The target is a MarR family DNA-binding transcriptional regulator from Veillonellaceae.

Target sequence: MEKTPFLNPSDFLEDEAFLISFNIALICQRICDMQTKILKKYDLTPRQSLVLAYLRNHPEDKITQKILEDKMHLSNPTVTVIVRSMIGKGLIAKEKDTEDRRKYILHMTEKGKAAFNNGRGESRAADDLAYEGLSREDIDYLKSIMRRIMDNLIAEEKK

Starting minibinder sequence: SLSEELLEKLKDIVEEIVENSKSEKIKDFAIDKYQKTLDFVDENDDEDDIQEVIERAIFLLSFLL

Predicted starting complex, target first:
Amino acid sequence: MEKTPFLNPSDFLEDEAFLISFNIALICQRICDMQTKILKKYDLTPRQSLVLAYLRNHPEDKITQKILEDKMHLSNPTVTVIVRSMIGKGLIAKEKDTEDRRKYILHMTEKGKAAFNNGRGESRAADDLAYEGLSREDIDYLKSIMRRIMDNLIAEEKK
Amino acid sequence: SLSEELLEKLKDIVEEIVENSKSEKIKDFAIDKYQKTLDFVDENDDEDDIQEVIERAIFLLSFLL
């Protein structure tokens, strides 16, 4: 079985804008696949790592499952799967809110804190590999182009 | 289950690409991505990871419709 190829521009000469957009998506996909592989060594998924990051950054807040749904833009069934997996792995715990007994508050465990810290460095390394050999000028130019594209999309959304 | 629904959607997308694309390279890419996604599902037990990988495949291949 052939390995998944990068789509070569010469194979699709017809639509430069489509080719650019698809290759952005393909690059993103390959980075995400690397992050999945790296994080698996620490018994984490990319979404679980994001939940842990959110909890770490909001230590004084009462974080419910509903808040995760809103912040991650995910449906209730999807977040339920994520939270159940994380509780089963011992990464987070639920406890009832003393002020509103209908709510459950999510907290990082010590295992969750350790898993997040251990995985963070290697997860960033996948991005570093993707940009290896690019100069500072290359990166700054890329950022400027991406900012311009994002500004165009935001402006269109407001019409 | 949500994973089964997502796999069915992915399969439908791949079948449509195979039926409608004029590029054998695009067809081969879609088939290869589908097979790799099935392999991941078979090799992994974490439903969150499984769903995320299937969703990424759906997103990517939707460009080719």
């Amino acid at each position: 079985m052939e390995k998944t190829p990068f789509l070569n521009p010469s194979d699709f000469l017809e639509d430069e804008a489509f080719l650019i957009s698809f290759n952005i998506a393909l690059i993103c996909q390959r980075i995400c696949d690397m992050q999945t592989k790296i994080l698996k060594k620490y018994d984490l998924t990319p979404r679980q790592s994001l939940v842990l990051a959110y909890l770490r950054n909001h230590p004084e807040d009462k974080i419910t499952q509903k808040i995760l749904e809103d912040k991650m833009h995910l449906s209730n069934p999807t977040v339920t799967v994520i939270v159940r997996s994380m509780i089963g792995k011992g990464l987070i715990a639920k406890e009832k809110d003393t002020e509103d007994r209908r709510k459950y508050i999510l907290h990082m465990t010590e295992k969750g804190k350790a898993a997040f810290n251990n995985g963070r460095g290697e997860s960033r390394a996948a991005d570093d590999l993707a940009y290896e050999g690019l100069s500072r000028e290359d990166i700054d130019y890329l950022k400027s182009i991406m900012r311009r594209i994002m500004d165009n999309l935001i402006a269109e959304e407001k019409k | 289950s949500l994973s089964e629904e997502l796999l069915e959607k992915l399969k439908d997308i791949v079948e449509e690409i195979v039926e409608n694309s004029k590029s054998e390279k695009i067809k081969d890419f879609a088939i290869d991505k589908y097979q790799k996604t099935l392999d991941f599902v078979d090799e992994n037990d974490d439903e969150d990871d499984i769903q995320e990988v299937i969703e990424r495949a759906i997103f990517l291949l939707s460009f080719l419709l």

Every structure and outcome here comes from comparing computed predictions of the interface, not from measurement.

## Trial 1

True or false: Asn44→Ser costs the binder some predicted binding? False; it is about unchanged. In a binder loop, Asn44 hydrogen bonds to the target's Lys40, which the shorter serine hardly reaches. That bond seems dispensable. The starting sequence remains the working design.

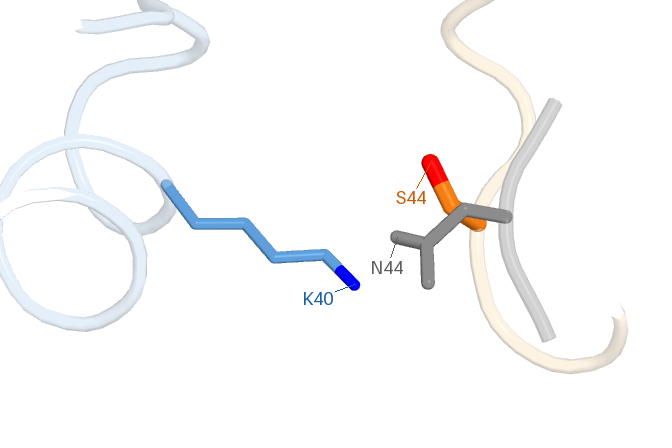
Asn44→Ser beside target Lys40, with the old side chain gray, the new one orange and target residues blue. Throughout, dashed lines are the polar contacts of just the one model drawn; only those that persist from model to model count as bonds in the text.

## Trial 2

What do Ile26→Val, Phe29→Asp and Phe59→Val do to modelled binding strength? It decreases. On binder helix 2, Ile26 rests against target Phe12, and Phe29 against target Leu7 and Phe22; binder Phe59 only grazes target Ala25. The variant cannot be placed reliably. A charge in this greasy patch is a plausible cause, though the mutations are not separated.

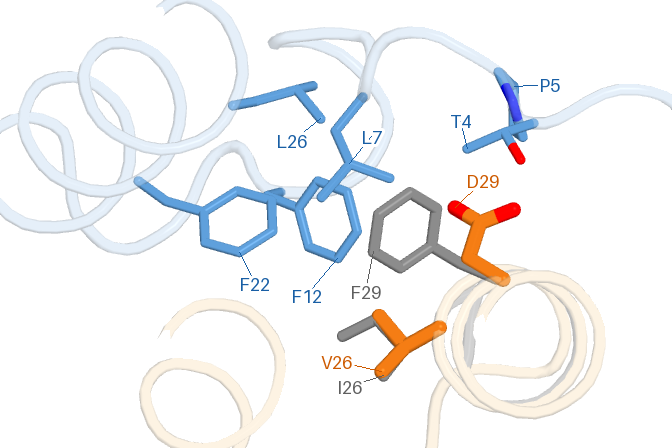
Phe29→Asp and Ile26→Val, laid onto the earlier pose, with target Leu7, Phe12 and Phe22.

## Trial 3

Up, down or flat: predicted binding after Ser23→Met, Gln35→Asn and Phe63→Tyr? Down. Of the original residues, only Phe63 holds steady contacts, with target Ser21, Phe22 and Ala25. Tyrosine's hydroxyl may fit poorly there, but the variant's placement is uncertain, and the other mutations could contribute.

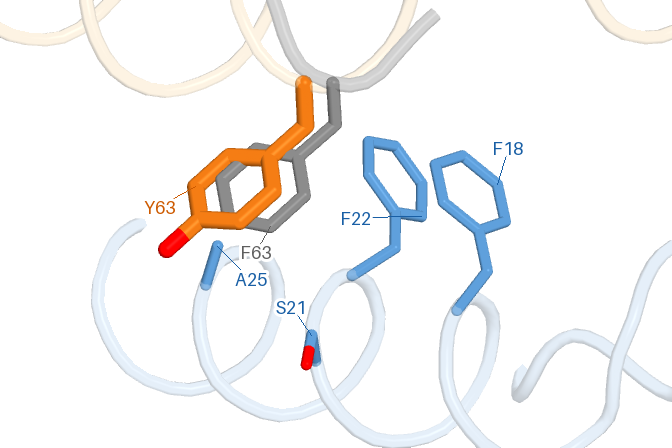
Phe63→Tyr with target Phe18, Ser21, Phe22 and Ala25.

## Trial 4

Does Leu64→Ile compromise recognition of the target? Yes, in the prediction it does. Leu64, on binder helix 3, lies against target Phe22, and with isoleucine no dependable pose emerges. Both are hydrophobic and equal in size, so isoleucine's branching near the backbone may suit the contact or the helix less well.

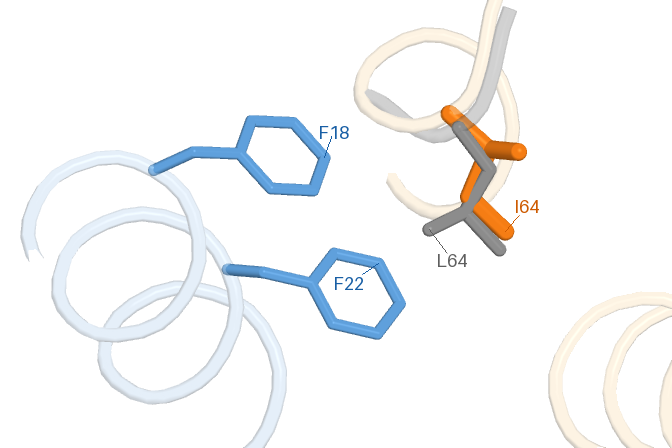
Leu64→Ile with target Phe18 and Phe22.

## Trial 5

Which way does predicted affinity move with Glu55→Met? Downward. Binder Glu55 forms a salt bridge with target Arg47, which uncharged methionine cannot replace. Losing that pairing probably matters, although the new complex is too uncertain to inspect.

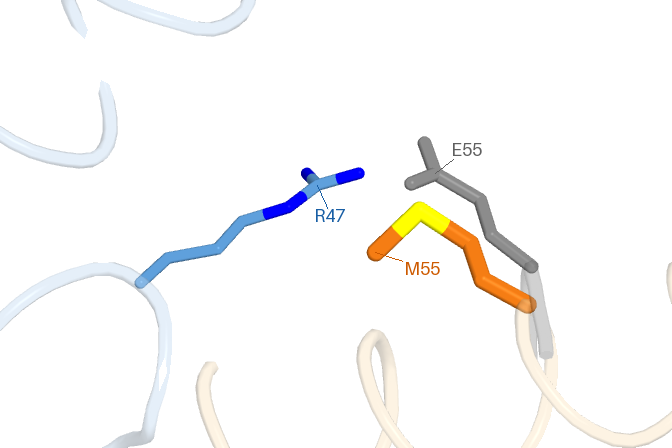
Glu55→Met with target Arg47.

## Trial 6

Is it true that Asp32→Asn, Asp49→Ala and Val53→Lys cost predicted binding? No, the binder gains, and all three enter the working design. Val53 has no steady partner, whereas Lys53 forms a salt bridge with target Asp33. Asn32 gives up a hydrogen bond to target Thr4, Ala49 keeps little contact with target Thr45, and binder Glu52 loses its bridge to target Arg47. The new charge pair may outweigh these losses, but its effect is not isolated.

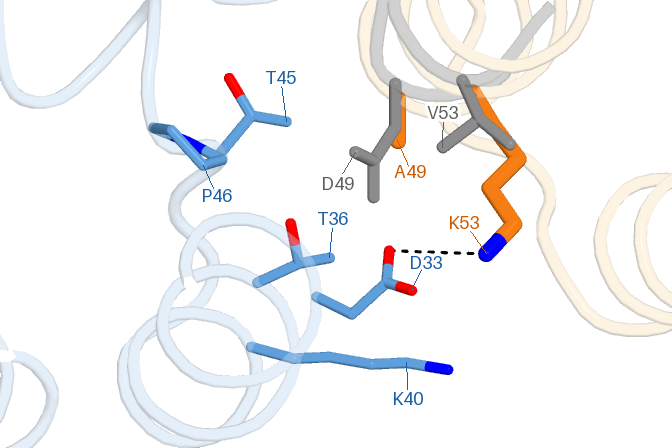
Asp49→Ala and Val53→Lys with target Asp33, Thr36 and Thr45.

## Trial 7

How do Phe40→Gln, Asp48→Tyr and Glu55→Trp affect computed binding strength? It falls sharply. Binder Phe40 leans on target Thr36, Asp48 hydrogen bonds to target Thr45 and Gln48, and both acids pair with target Arg47. No trustworthy pose remains. Bulky aromatics in place of the acids may crowd this polar site while leaving the arginine unpaired.

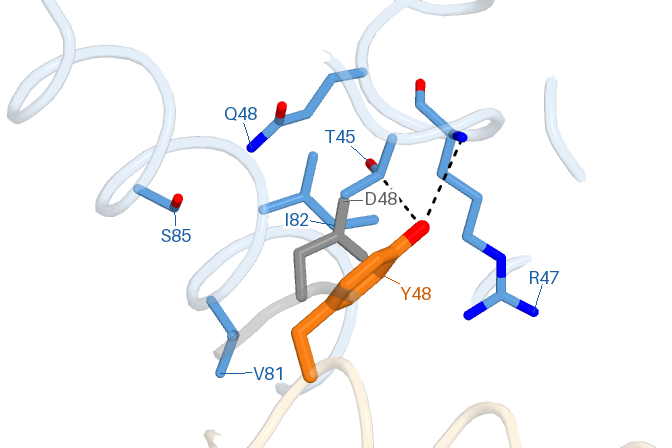
Asp48→Tyr with target Thr45, Arg47, Gln48 and Ile82.

## Trial 8

Is modelled binding up, down or flat after Lys36→Glu? Up, and the mutation is kept. By now binder Lys36 has no steady contact, and the glutamate sits near target Asp33, a like charge that should repel it. These contacts do not explain the gain.

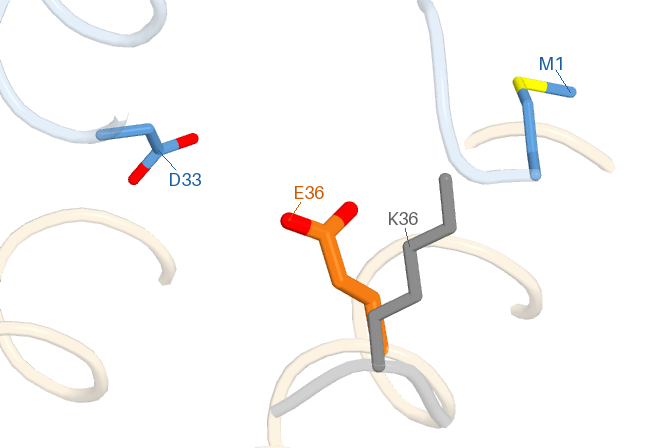
Lys36→Glu with target Met1 and Asp33.

## Trial 9

Does Ile26→Val alone compromise predicted recognition? No, it is essentially unaffected, and the working design keeps isoleucine. Valine is one carbon smaller but still meets target Phe12. This suggests that the loss in trial 2 owes more to the other mutations.

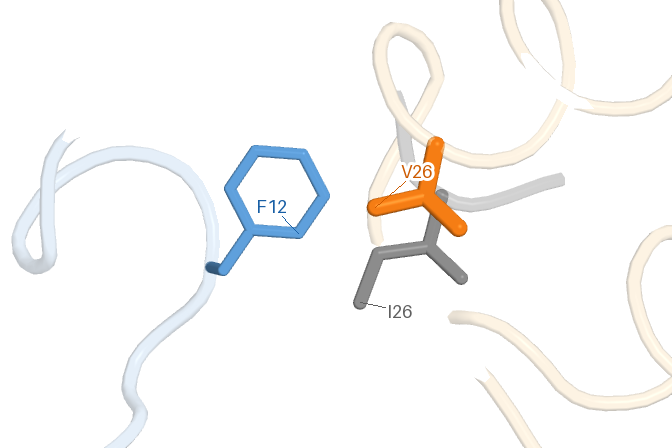
Ile26→Val with target Phe12.

## Trial 10

Where does expected affinity go with Gln51→Val? Upward, so valine is carried forward. Gln51 hydrogen bonds to target Thr78, while valine nestles against target Val81. Binder Leu2 now joins it there, and binder Glu55 takes over bonding to the threonine. The likely benefit is a small hydrophobic cluster that leaves the polar partner satisfied.

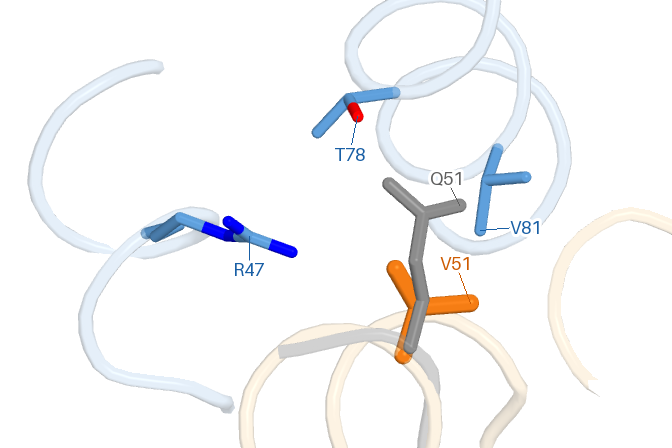
Gln51→Val with target Arg47, Thr78 and Val81.

## Trial 11

True or false: Lys33→Tyr sacrifices some modelled binding? False; it improves, and tyrosine joins the working design. Lys33 has no steady partner at this stage, and the ring only brushes target Gln29, Arg30 and Asp33. Nearby, binder Lys25 gains a salt bridge to target Asp15, and binder Ile26 trades target Phe12 for Ala17. The gain may therefore be indirect, arising from how helix 2 meets the target.

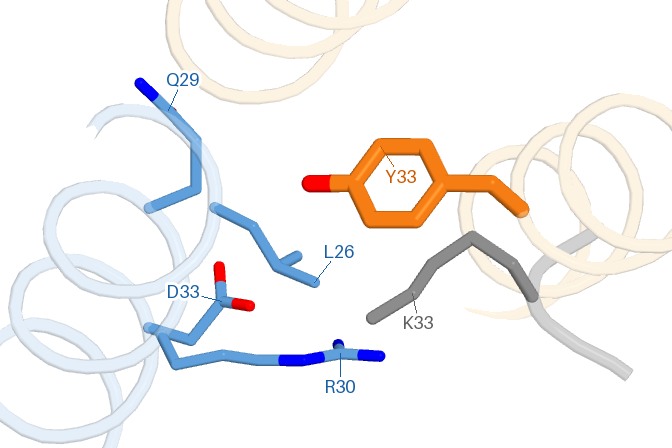
Lys33→Tyr with target Leu26, Gln29, Arg30 and Asp33.

## Trial 12

What is the impact of Glu47→Trp, Asp48→Glu and Arg56→Tyr on predicted binding strength? A large decrease. The original residues form salt bridges with target Arg84, Arg47 and Asp33, respectively, and none of these survives. Trp47 finds no steady partner, Glu48 keeps the hydrogen bonds to target Thr45 and Gln48, and Tyr56 bonds to the backbone of target Ala25. The lost charge pairs plausibly share the blame.

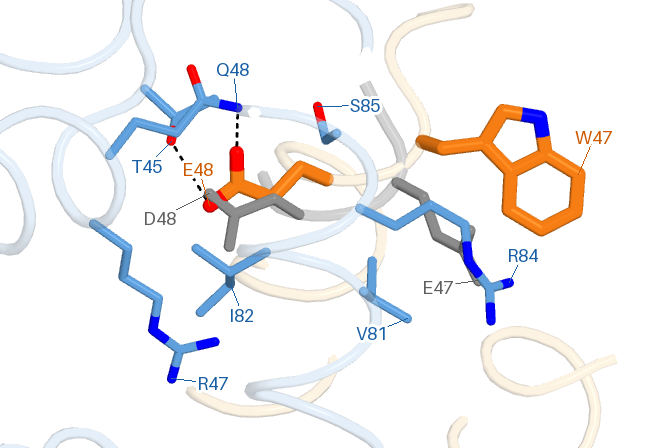
Asp48→Glu and Glu47→Trp with target Thr45, Arg47, Gln48 and Arg84.

## Trial 13

Up, down or flat: computed binding after Glu16→Lys, Ile26→Val and Asp48→Ser? Flat, and none is kept. Binder position 16 makes no steady contact either way, and Val26 still touches target Ala17 and Phe18. Ser48 gives up bonds to target Thr45, Arg47 and Gln48 and settles against Val81. Binder Glu52 picks up a hydrogen bond to that threonine, perhaps compensating.

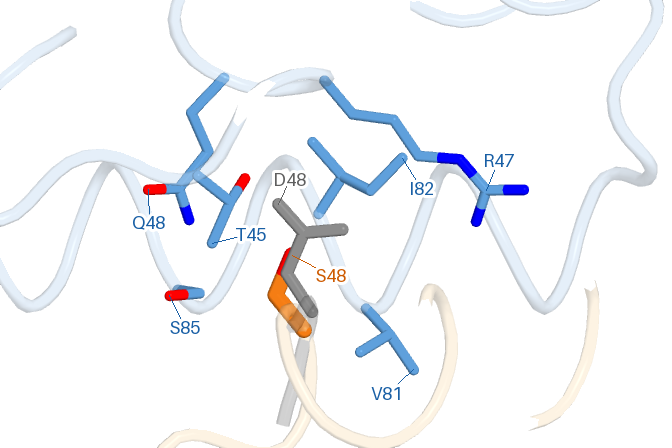
Asp48→Ser with target Thr45, Arg47, Gln48 and Val81.

## Trial 14

Do Glu52→Arg, Arg56→Lys and Leu60→Lys compromise predicted recognition? Yes, severely. Binder Glu52 lies against target Arg47, Arg56 bonds to target Gln29 and Asp33, and Leu60 sits among target Phe22, Ala25 and Leu26. The variant has no reliable placement. Possible causes include facing one arginine with another, losing the hydrogen bonds at position 56, and burying a charge.

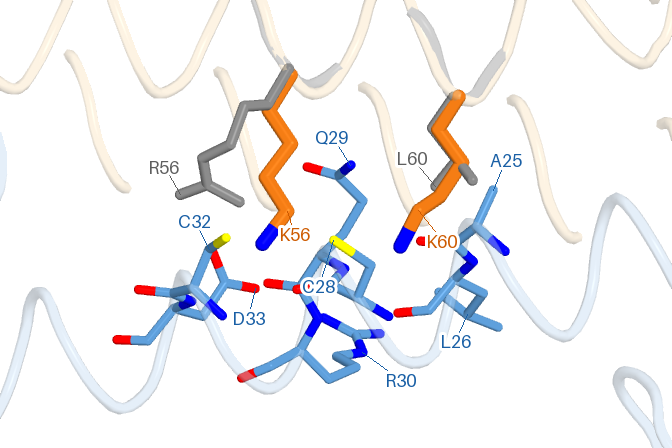
Leu60→Lys and Arg56→Lys, laid onto the earlier pose, with target Ala25, Leu26, Gln29 and Asp33.

## Trial 15

In which direction does Lys25→Glu move modelled affinity? Hardly anywhere, so lysine stays. Its salt bridge to target Asp15 disappears, but glutamate meets target Pro9 and hydrogen bonds to the backbone of Ser10, despite the like charge of nearby Asp11. The target's N-terminal stretch seems able to offer alternative contacts.

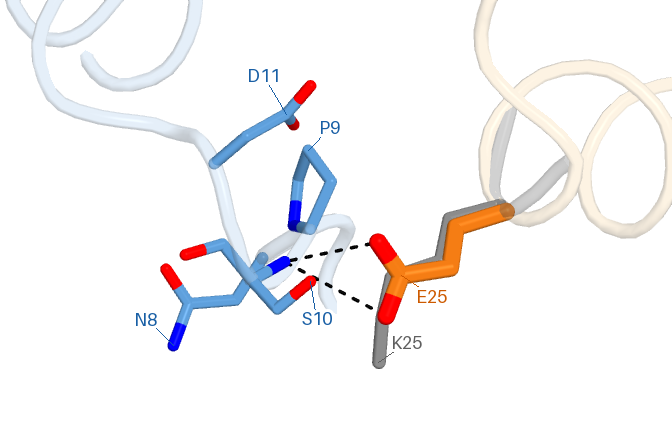
Lys25→Glu, with the old binder laid onto the new pose, beside target Pro9, Ser10 and Asp11.

## Trial 16

True or false: Phe29→Tyr, Glu55→Tyr and Leu60→Ala cost predicted binding? True, and a great deal. Binder position 29 leaves target Phe18, Phe22 and Leu26 for Thr4. Tyr55 keeps the hydrogen bond to target Thr78 but lacks the bridge to Arg47, and Ala60 scarcely reaches target Phe22 and Ala25. A thinner hydrophobic core and the lost charge pair may both contribute.

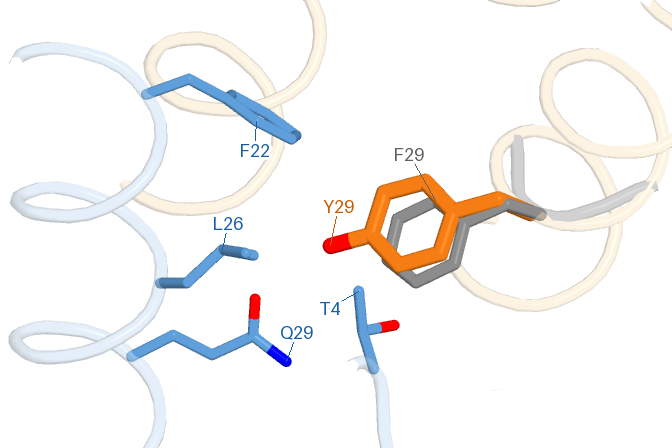
Phe29→Tyr, with the old binder laid onto the new pose, beside target Thr4, Phe22 and Leu26.

## Trial 17

What happens to expected binding strength with Ala49→Ser, Glu52→Met and Glu55→Met? It drops steeply. Binder Ala49 only skims target Thr45, but both glutamates contact target Arg47, and Glu55 also bonds to target Thr78. The new pose is uncertain, yet as in trial 5, removing negative charge around that arginine looks costly.

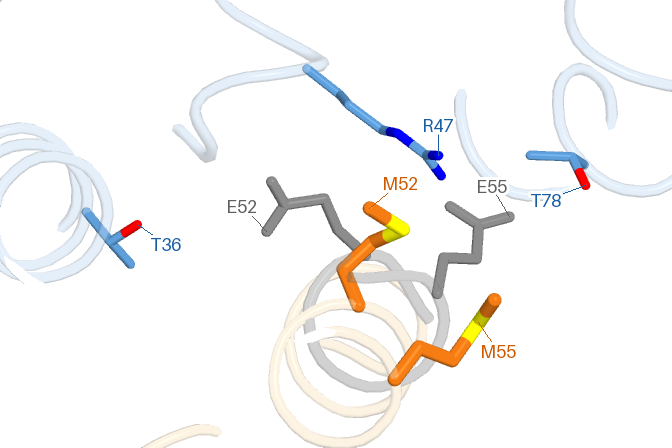
Glu52→Met and Glu55→Met with target Thr36, Arg47 and Thr78.

## Trial 18

Does predicted binding go up, go down or stay flat after Phe29→His? Far down. Phenylalanine fits among target Phe18, Phe22 and Leu26; histidine keeps only Phe22 of these and touches target Thr4. Binder Lys25 also switches from target Asp15 to Asp11. This lone mutation shows that position 29 matters, probably because a smaller, more polar ring serves the hydrophobic patch poorly.

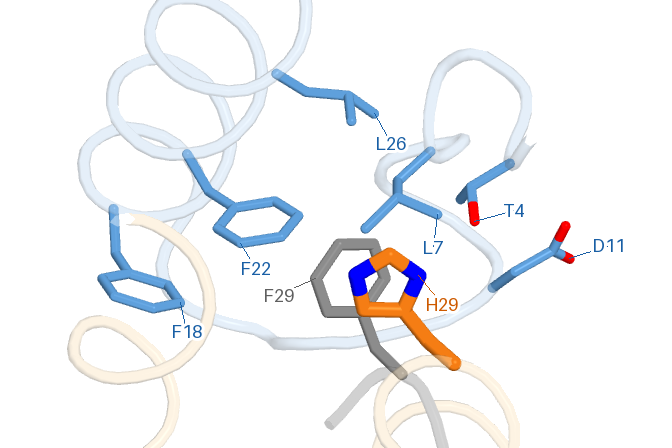
Phe29→His with target Thr4, Phe18, Phe22 and Leu26.

## Trial 19

Is modelled recognition compromised by Ile26→Leu? No, it is about the same, and isoleucine stays. Ile26 rests on target Ala17 and Phe18, while leucine merely grazes target Leu13. Together with the valine results, this suggests that exact packing here matters little.

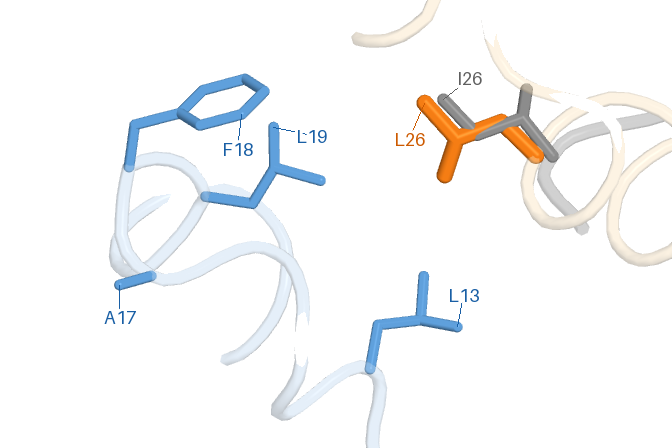
Ile26→Leu with target Leu13, Ala17 and Phe18.

## What this target wants

The best design is the working design from trial 11, carrying Asp32→Asn, Lys33→Tyr, Lys36→Glu, Asp49→Ala, Gln51→Val and Val53→Lys. Its interface is confidently modelled, and its predicted binding is far better than the starting design's.

Final sequence: SLSEELLEKLKDIVEEIVENSKSEKIKDFAINYYQETLDFVDENDDEDAIVEKIERAIFLLSFLL

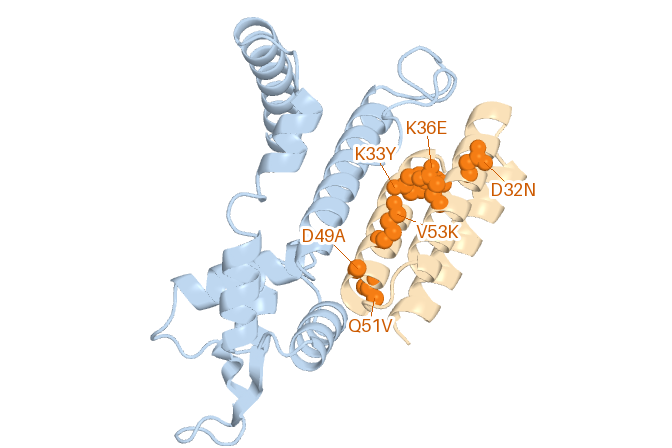
The final complex, with the target pale blue, the binder pale orange and side chains that differ from the start as orange spheres.

The predictions favor a hydrophobic core of binder Phe29, Leu60, Phe63 and Leu64 over target Phe18, Phe22, Ala25 and Leu26, plus a small nonpolar residue at binder position 51 against target Val81.

Around these, they favor complementary charges: binder Glu55 with target Arg47, binder Glu47 with target Arg84, and binder Lys53 and Arg56 with target Asp33, though only Glu55 is tested alone. Binder Tyr33 and Glu36 each help for less certain reasons; the latter pairs with target Arg30 in the final model.

Binder positions 25, 26 and 44 tolerate the substitutions tried, and position 48 accepts serine in one combination. The predictions argue against making the core polar, shrinking or reshaping its leucines, and stripping the negative charge at position 55 from beside the target's Arg47.